The site on this CRISPR-associated protein asks a binder for two kinds of chemistry at once. A helix exposes aromatic and other nonpolar side chains, while the strands beside it present backbone hydrogen-bonding groups and several arginines. The binder here is a helical miniprotein of 71 residues. All structures and effects on binding described below are computed, not measured.

The target sequence is: MLINLSNHPSSTWSEHQLHAARCSFGEVIDIPFPEIEPEWDANQVEELAKIYLDKILAIAPENQAEPVVHLMGEYIFCFKLATMLKTNDIKVLVSTSRRQSVINNDGTKTIKFSFTRFREY

The starting binder is: GLEDIRERLIDVAENNGDDSDALDEAFEEELSDAGVDDLMEVFEWAAENSDGEFDDDYPQAVFVSFLLKKS

A model of the two together, with the target as the first chain:
């Protein structure tokens, strides 16, 4: 089971990314990434991370191996939560990517990130 | 100091920002002597002042991964 806690809901993943996730981890479960207010201090971000740690710990089904967490988003929240997950012996992953410039049909340029693989934090 | 770390971070991002693995390797090669608190301060500045090189989740995730290795 892969818990996707990121700004990238699994409904937006490429077939390549979704296939890689299902092959390696099975079912993908989305937890919406929280909004992190820019005026919050480190303690407020840490408190939110503890709430999400508890949410993750509550999801583990009785008959499955420990969940694997895919975590991407605001870097202070991710740093604090990843530290907590590792302390609780929960595997935490990031997606790796390659950036490309794509020329749209109207002649404008778009920067596009293409998924490469999952990698441990 | 922070100015030196900032210059190195910008260089790393400009030269390696297109590939998560290249960026991770460059962080390890060029920024390993910097402390976590200094790196976070400099990265916050870079995220606010870059032309999108560090305002996407992918480069930020590479940076978080680097910080975790140092912690």
């Amino acid at each position: 089971m892969l818990i996707n806690l990121s700004n990238h809901p699994s409904s937006t993943w490429s077939e390549h990314q979704l296939h890689a996730a299902r092959c390696s981890f099975g079912e993908v479960i989305d937890i919406p990434f929280p909004e992190i207010e820019p005026e919050w201090d480190a303690n407020q971000v840490e408190e939110l991370a503890k709430i999400y740690l508890d949410k993750i710990l509550a999801i583990a089904p009785e008959n499955q191996a420990e969940p694997v967490v895919h975590l991407m988003g605001e870097y202070i929240f991710c740093f604090k939560l990843a530290t907590m997950l590792k302390t609780n012996d929960i595997k935490v992953l990031v997606s790796t990517s390659r950036r490309q410039s794509v020329i749209n049909n109207d002649g404008t340029k778009t920067i596009k990130f293409s998924f490469t693989r999952f990698r441990e934090y | 100091g922070l100015e030196d770390i900032r210059e190195r971070l910008i260089d790393v991002a400009e030269n390696n920002g297109d590939d998560s693995d290249a960026l991770d390797e460059a962080f390890e090669e060029e920024l390993s002597d910097a402390g976590v608190d200094d790196l976070m301060e400099v990265f916050e500045w870079a995220a606010e002042n870059s032309d999108g090189e560090f305002d996407d989740d992918y480069p930020q995730a590479v940076f978080v991964s680097f910080l975790l290795k140092k912690s």

At the outset, binder residues 18 to 21 meet the target's strands and arginines, while binder helices 3 and 4 cover the patch around target Tyr75 and Phe79. Each round alters the best design so far, called the template, and is judged against it.

Round 1 combines Asp24→Leu in helix 2, Ala47→Gln in helix 3, Gly52→Asp in a loop and Val62→Glu in helix 4, for a predicted gain. Asp24 rested against target Arg119, which Leu24 only grazes, as does either residue at position 62. Positions 47 and 52 acquire faint contacts, the former with target Tyr75 and the latter with target Lys109 and Ile111. Elsewhere, binder Met40 and Gln60 gain hydrogen bonds to Tyr75, while binder Asp18 loses a salt bridge and Tyr58 some packing. No single change can be credited, and all four enter the template.

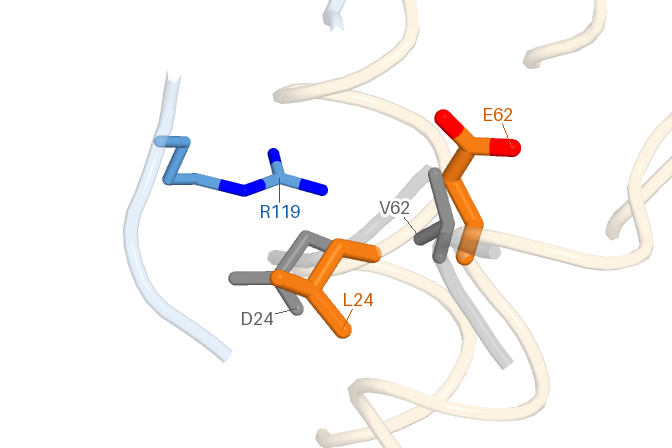
Val62→Glu and Asp24→Leu are shown near target Arg119, with old side chains in gray, new ones in orange and the target's residue in blue. The close-ups each come from a single predicted structure, whose polar contacts are dashed; the description keeps to bonds found in a majority of the models.

Round 2 makes the loop change Asp56→Glu, and predicted binding stays about level. Aspartate has no lasting partner, whereas the longer glutamate hydrogen-bonds to target Asn7. That bond may merely repay the cost of shedding water and ordering a flexible side chain. Asp56 stays.

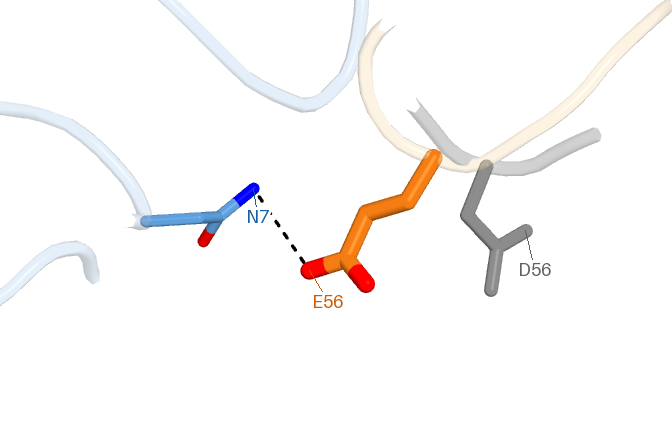
Asp56→Glu is shown with target Asn7.

Round 3 brings together Asp21→Asn, Glu44→Asp, Phe63→Glu and Leu67→Ile, and the predicted loss is large. In the template, Asp21 of helix 2 pairs with target Arg117 and Arg119, Glu44 and Phe63 lie against target Tyr75, and Leu67 meets target Phe79. The variant cannot be placed reliably, so its contacts are unknown. Removing a charge from the arginines and adding one beside an aromatic ring are both plausible causes. The set is dropped.

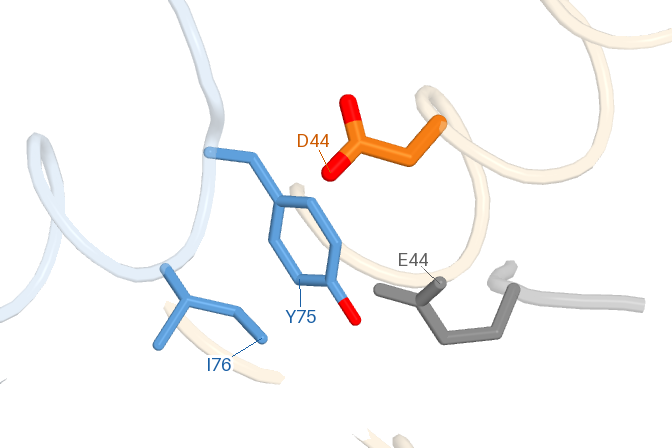
Glu44→Asp is shown near target Tyr75 and Ile76, with the variant overlaid on the template's pose.

Round 4, Gln60→Leu in helix 4, is expected to hurt badly. Glutamine both leans on target Tyr75 and hydrogen-bonds to its backbone. Leucine keeps the packing but cannot make the bond, and a new contact between binder Ala61 and target Val94 does not compensate. The target backbone here seems to need a polar partner, and Gln60 is retained.

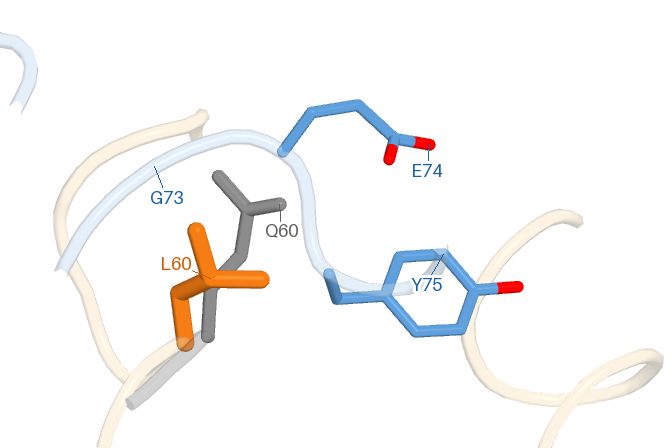
Gln60→Leu is shown beside target Gly73, Glu74 and Tyr75.

Round 5 tries Leu2→Met in helix 1 and yields a predicted gain. Neither side chain stays in touch with the target, so the contacts offer no explanation. Met2 joins the template.

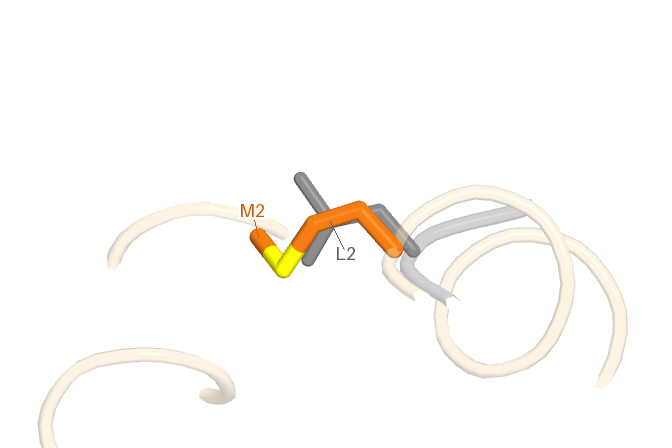
Leu2→Met is shown, with no target residue near enough to draw.

In round 6, Leu24→Trp, Asp56→Lys, Tyr58→Trp and Phe63→Asn together give a large predicted loss. Of the four template residues, only Phe63 in helix 4 has a firm contact, with target Tyr75. Leu24 and Asp56 just brush the target, and Tyr58 has no consistent partner at this stage. No dependable arrangement emerges for the variant. Losing the Phe63 ring or crowding in two tryptophans could be responsible, but the effects cannot be separated, and none of the changes is kept.

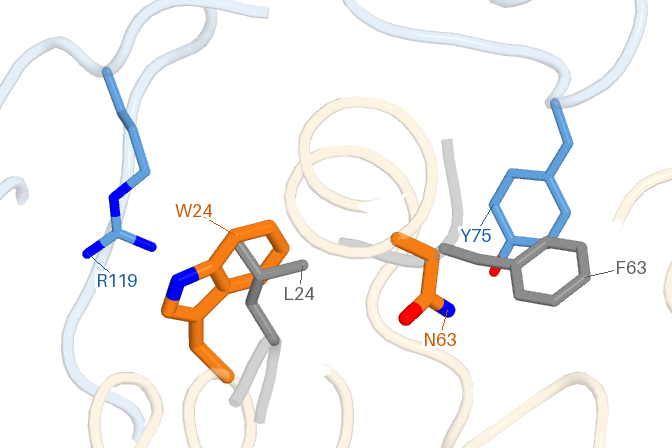
Leu24→Trp and Phe63→Asn are shown with target Tyr75 and Arg119.

Round 7 introduces Gln60→Lys, which is expected to hurt. Like leucine, lysine lies against target Tyr75 without bonding to its backbone. Binder Glu53 gains a salt bridge to target Arg99, binder Tyr58 reaches target Phe113, and binder Glu44 no longer sits close to target Glu74, yet these shifts fall short. Both replacements thus point to the glutamine's hydrogen bond as the useful feature, and the template stands.

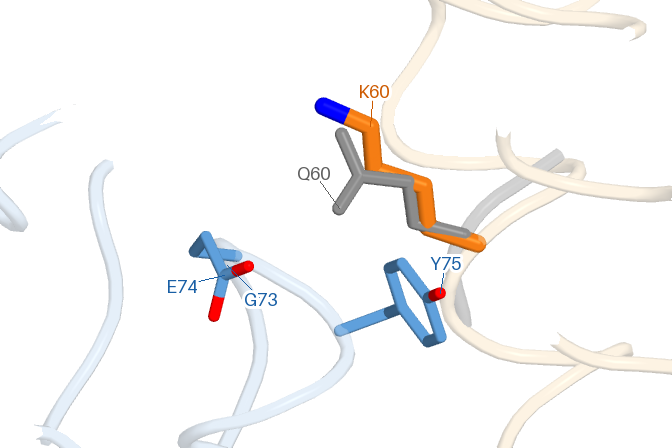
Gln60→Lys is shown beside target Gly73, Glu74 and Tyr75.

Round 8, Glu44→Asn in helix 3, is expected to help. Glutamate touches and hydrogen-bonds to target Tyr75, but holds its negative charge near target Glu74. The shorter, neutral asparagine gives up the packing and keeps the bond, while binder Tyr58 settles against target Phe113. Relief of repulsion with the hydrogen bond intact is the likely benefit. Asn44 is carried forward.

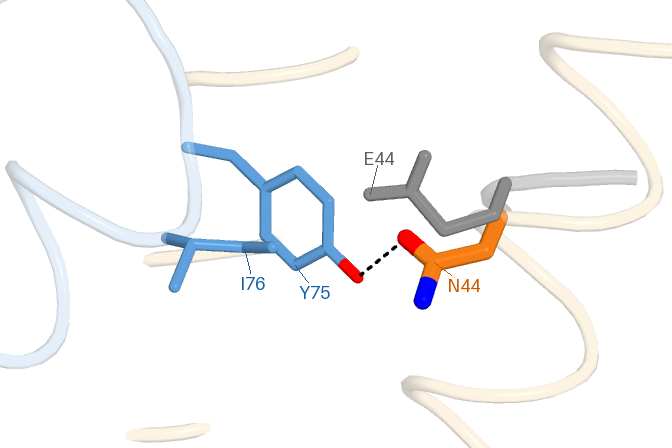
Glu44→Asn is shown with target Tyr75 and Ile76.

Round 9 places Asp19→Tyr in the loop before helix 2, with a predicted loss. Tyrosine spreads over target Arg98, Arg99 and Phe113, and its backbone bonds to that of target Ser97. However, the aspartate's salt bridge to Arg98 disappears, as do the hydrogen bonds from binder Asp18 to target Arg99 and from binder Asp57 to target His8. Broader contact apparently cannot replace these polar pairings, so Asp19 remains.

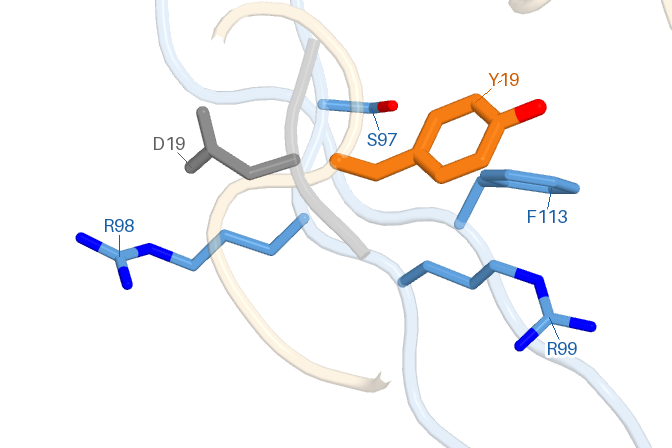
Asp19→Tyr is shown among target Ser97, Arg98, Arg99 and Phe113.

Round 10 joins Ser20→Gly, Met40→Asn, Asp56→Pro and Phe63→Tyr, and a large predicted loss follows. The template's Ser20 hydrogen-bonds to the backbone of target Ser97, its Met40 covers target Tyr75 and Phe79, and its Phe63 also meets Tyr75, while Asp56 is peripheral. Where the variant sits is uncertain. Glycine and proline could disturb the binder's backbone, and asparagine offers less nonpolar surface, but no cause is isolated. All four changes are set aside.

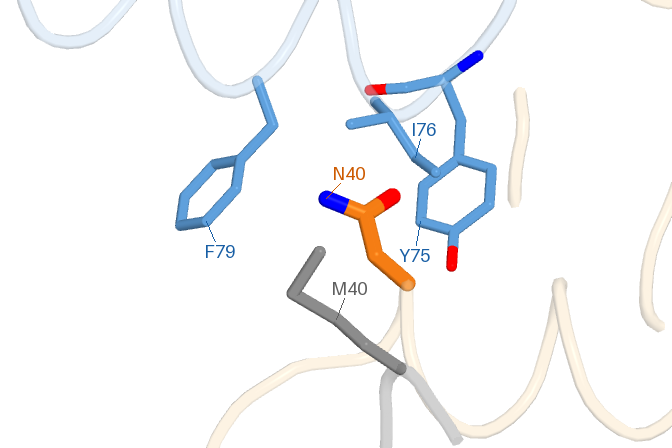
Met40→Asn is shown near target Tyr75, Ile76 and Phe79, with the variant overlaid on the template's pose.

Round 11 makes Met40→Gln in helix 3 and is predicted to be neutral. The methionine's packing against target Tyr75 and Phe79 goes, but the hydrogen bond to Tyr75 survives, since it comes from the binder's backbone. Binder Gln60 also gains contact with target Glu74, perhaps offsetting the lost packing. The template keeps Met40.

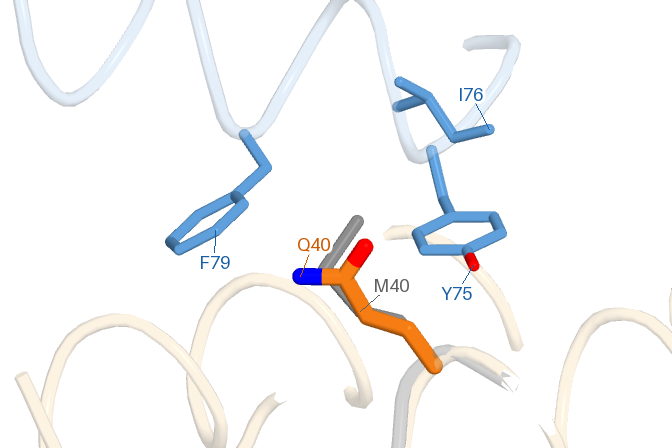
Met40→Gln is shown with target Tyr75, Ile76 and Phe79.

In round 12, Asn44→Gln brings a predicted loss. With one more methylene, the amide no longer hydrogen-bonds to target Tyr75 and scarcely touches it. Binder Glu62 also loses a salt bridge to target Arg119, and binder Tyr58 switches partners. Neutrality alone seems insufficient at position 44, where reach also appears to matter, and Asn44 stays.

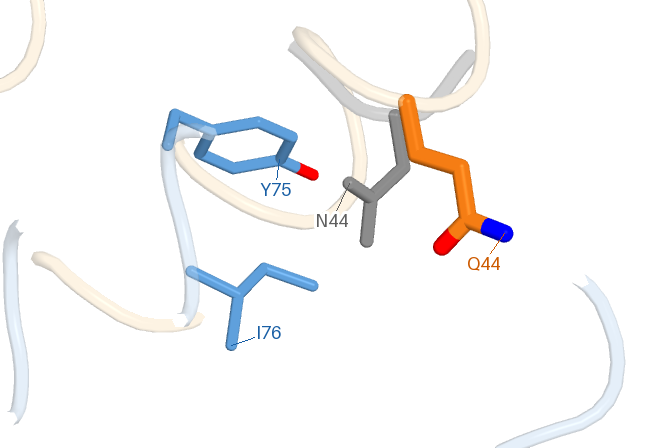
Asn44→Gln is shown with target Tyr75 and Ile76.

Round 13 combines Asp19→Ala, Asn44→Ser, Leu67→Phe and Leu68→Phe, a set expected to hurt severely. In the template's helix 4, Leu67 fits against target Tyr75 and Phe79, and Leu68 against target Phe79, Ala82, Thr83 and Tyr121. Two phenyl rings may overfill this space, alanine cannot pair with target Arg98, and serine may miss the bond to Tyr75. Without a trustworthy model of the complex, these remain conjectures. The template is unchanged.

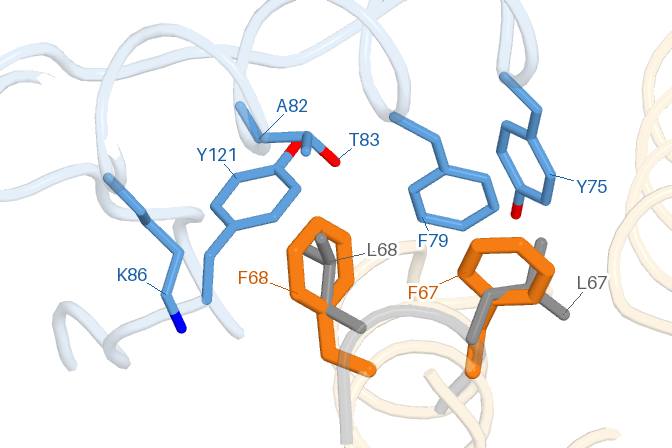
Leu68→Phe and Leu67→Phe are shown with target Tyr75, Phe79, Ala82, Thr83, Lys86 and Tyr121.

Round 14 tries Tyr58→Asn near the start of helix 4, and the result is a predicted gain. The ring's contacts with target Met72, Ser97 and Phe113 give way to a hydrogen bond with Ser97. Binder Asp18 recovers its salt bridge to target Arg99, and binder Ala61 closes on target Val94. The tyrosine's partners have varied from model to model, which suggests a loose fit, and a smaller polar residue may let the binder seat better. Asn58 enters the template.

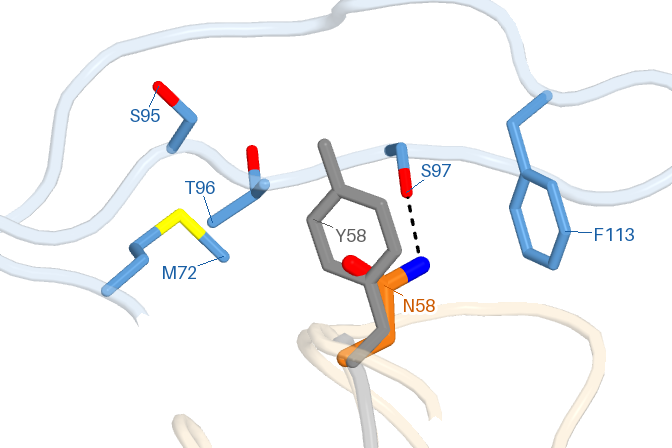
Tyr58→Asn is shown with target Met72, Ser95, Thr96, Ser97 and Phe113.

Round 15, the loop change Gly17→Gln, makes no appreciable difference to predicted binding. Glycine has no regular target contact, whereas glutamine lies along target Arg99 and hydrogen-bonds to it. Binder Asp18 already engages that arginine, so another partner may add little. Gly17 is kept.

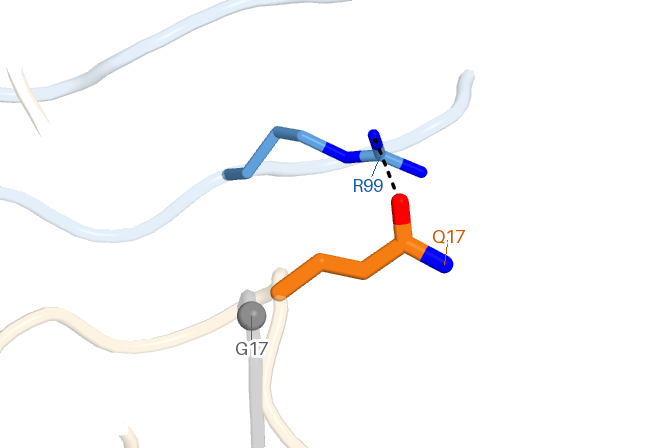
Gly17→Gln is shown beside target Arg99.

Round 16 makes Val64→Leu in helix 4, with neither a gain nor a loss predicted. Both side chains contact target Cys78, Phe79 and Tyr121, but leucine gives up target Tyr75, and binder Ala61 parts from target Val94. The patch appears to tolerate the extra carbon without rewarding it, and Val64 remains.

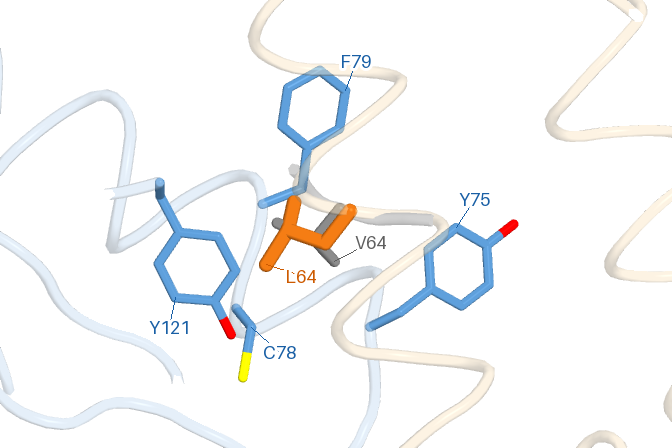
Val64→Leu is shown among target Tyr75, Cys78, Phe79 and Tyr121.

The best design overall is the template from round 14, carrying Leu2→Met, Asp24→Leu, Glu44→Asn, Ala47→Gln, Gly52→Asp, Tyr58→Asn and Val62→Glu. It shows a large predicted gain over the start, and its interface is modelled with confidence.

Its sequence is: GMEDIRERLIDVAENNGDDSDALLEAFEEELSDAGVDDLMEVFNWAQENSDDEFDDDNPQAEFVSFLLKKS

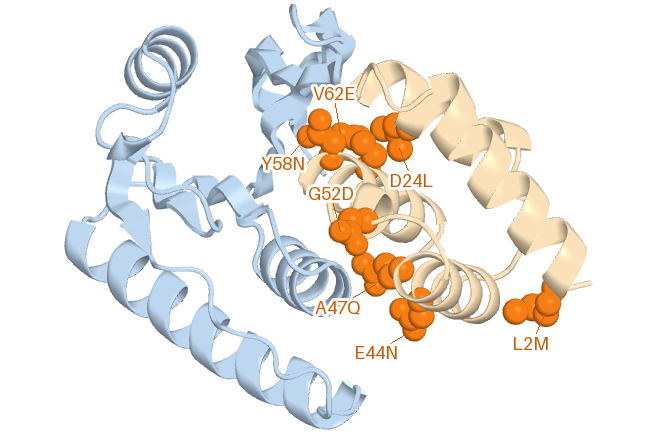
The final complex is shown with the target in pale blue, the binder in pale orange and the side chains that differ from the start as orange spheres.

Along the target's strands, the predictions favor an acidic binder surface. Binder Asp18, Asp19, Asp21 and Glu62 pair with the arginines, while binder Ser20 bonds to the backbone of target Ser97. Over the patch formed by target Tyr75, Phe79 and Tyr121, the favored design is largely nonpolar, using binder Val36, Met40, Phe43, Phe63, Val64, Leu67 and Leu68. Glutamine is tolerated at position 40 and leucine at 64, and the others are not tested singly.

The clearest predicted preferences are for three well-placed binder amides: Asn44 bonding to target Tyr75, Gln60 to that residue's backbone, and Asn58 to target Ser97. The models disfavor glutamate or the longer amide at binder position 44, leucine or lysine at 60, and tyrosine at 19 or 58. Evidence against polar residues at 63 and phenylalanine at 67 and 68 is weaker, because it comes only from combined changes. Overall, the predictions favor preserving matched charges and hydrogen bonds around the nonpolar patch over adding bulk for more contact.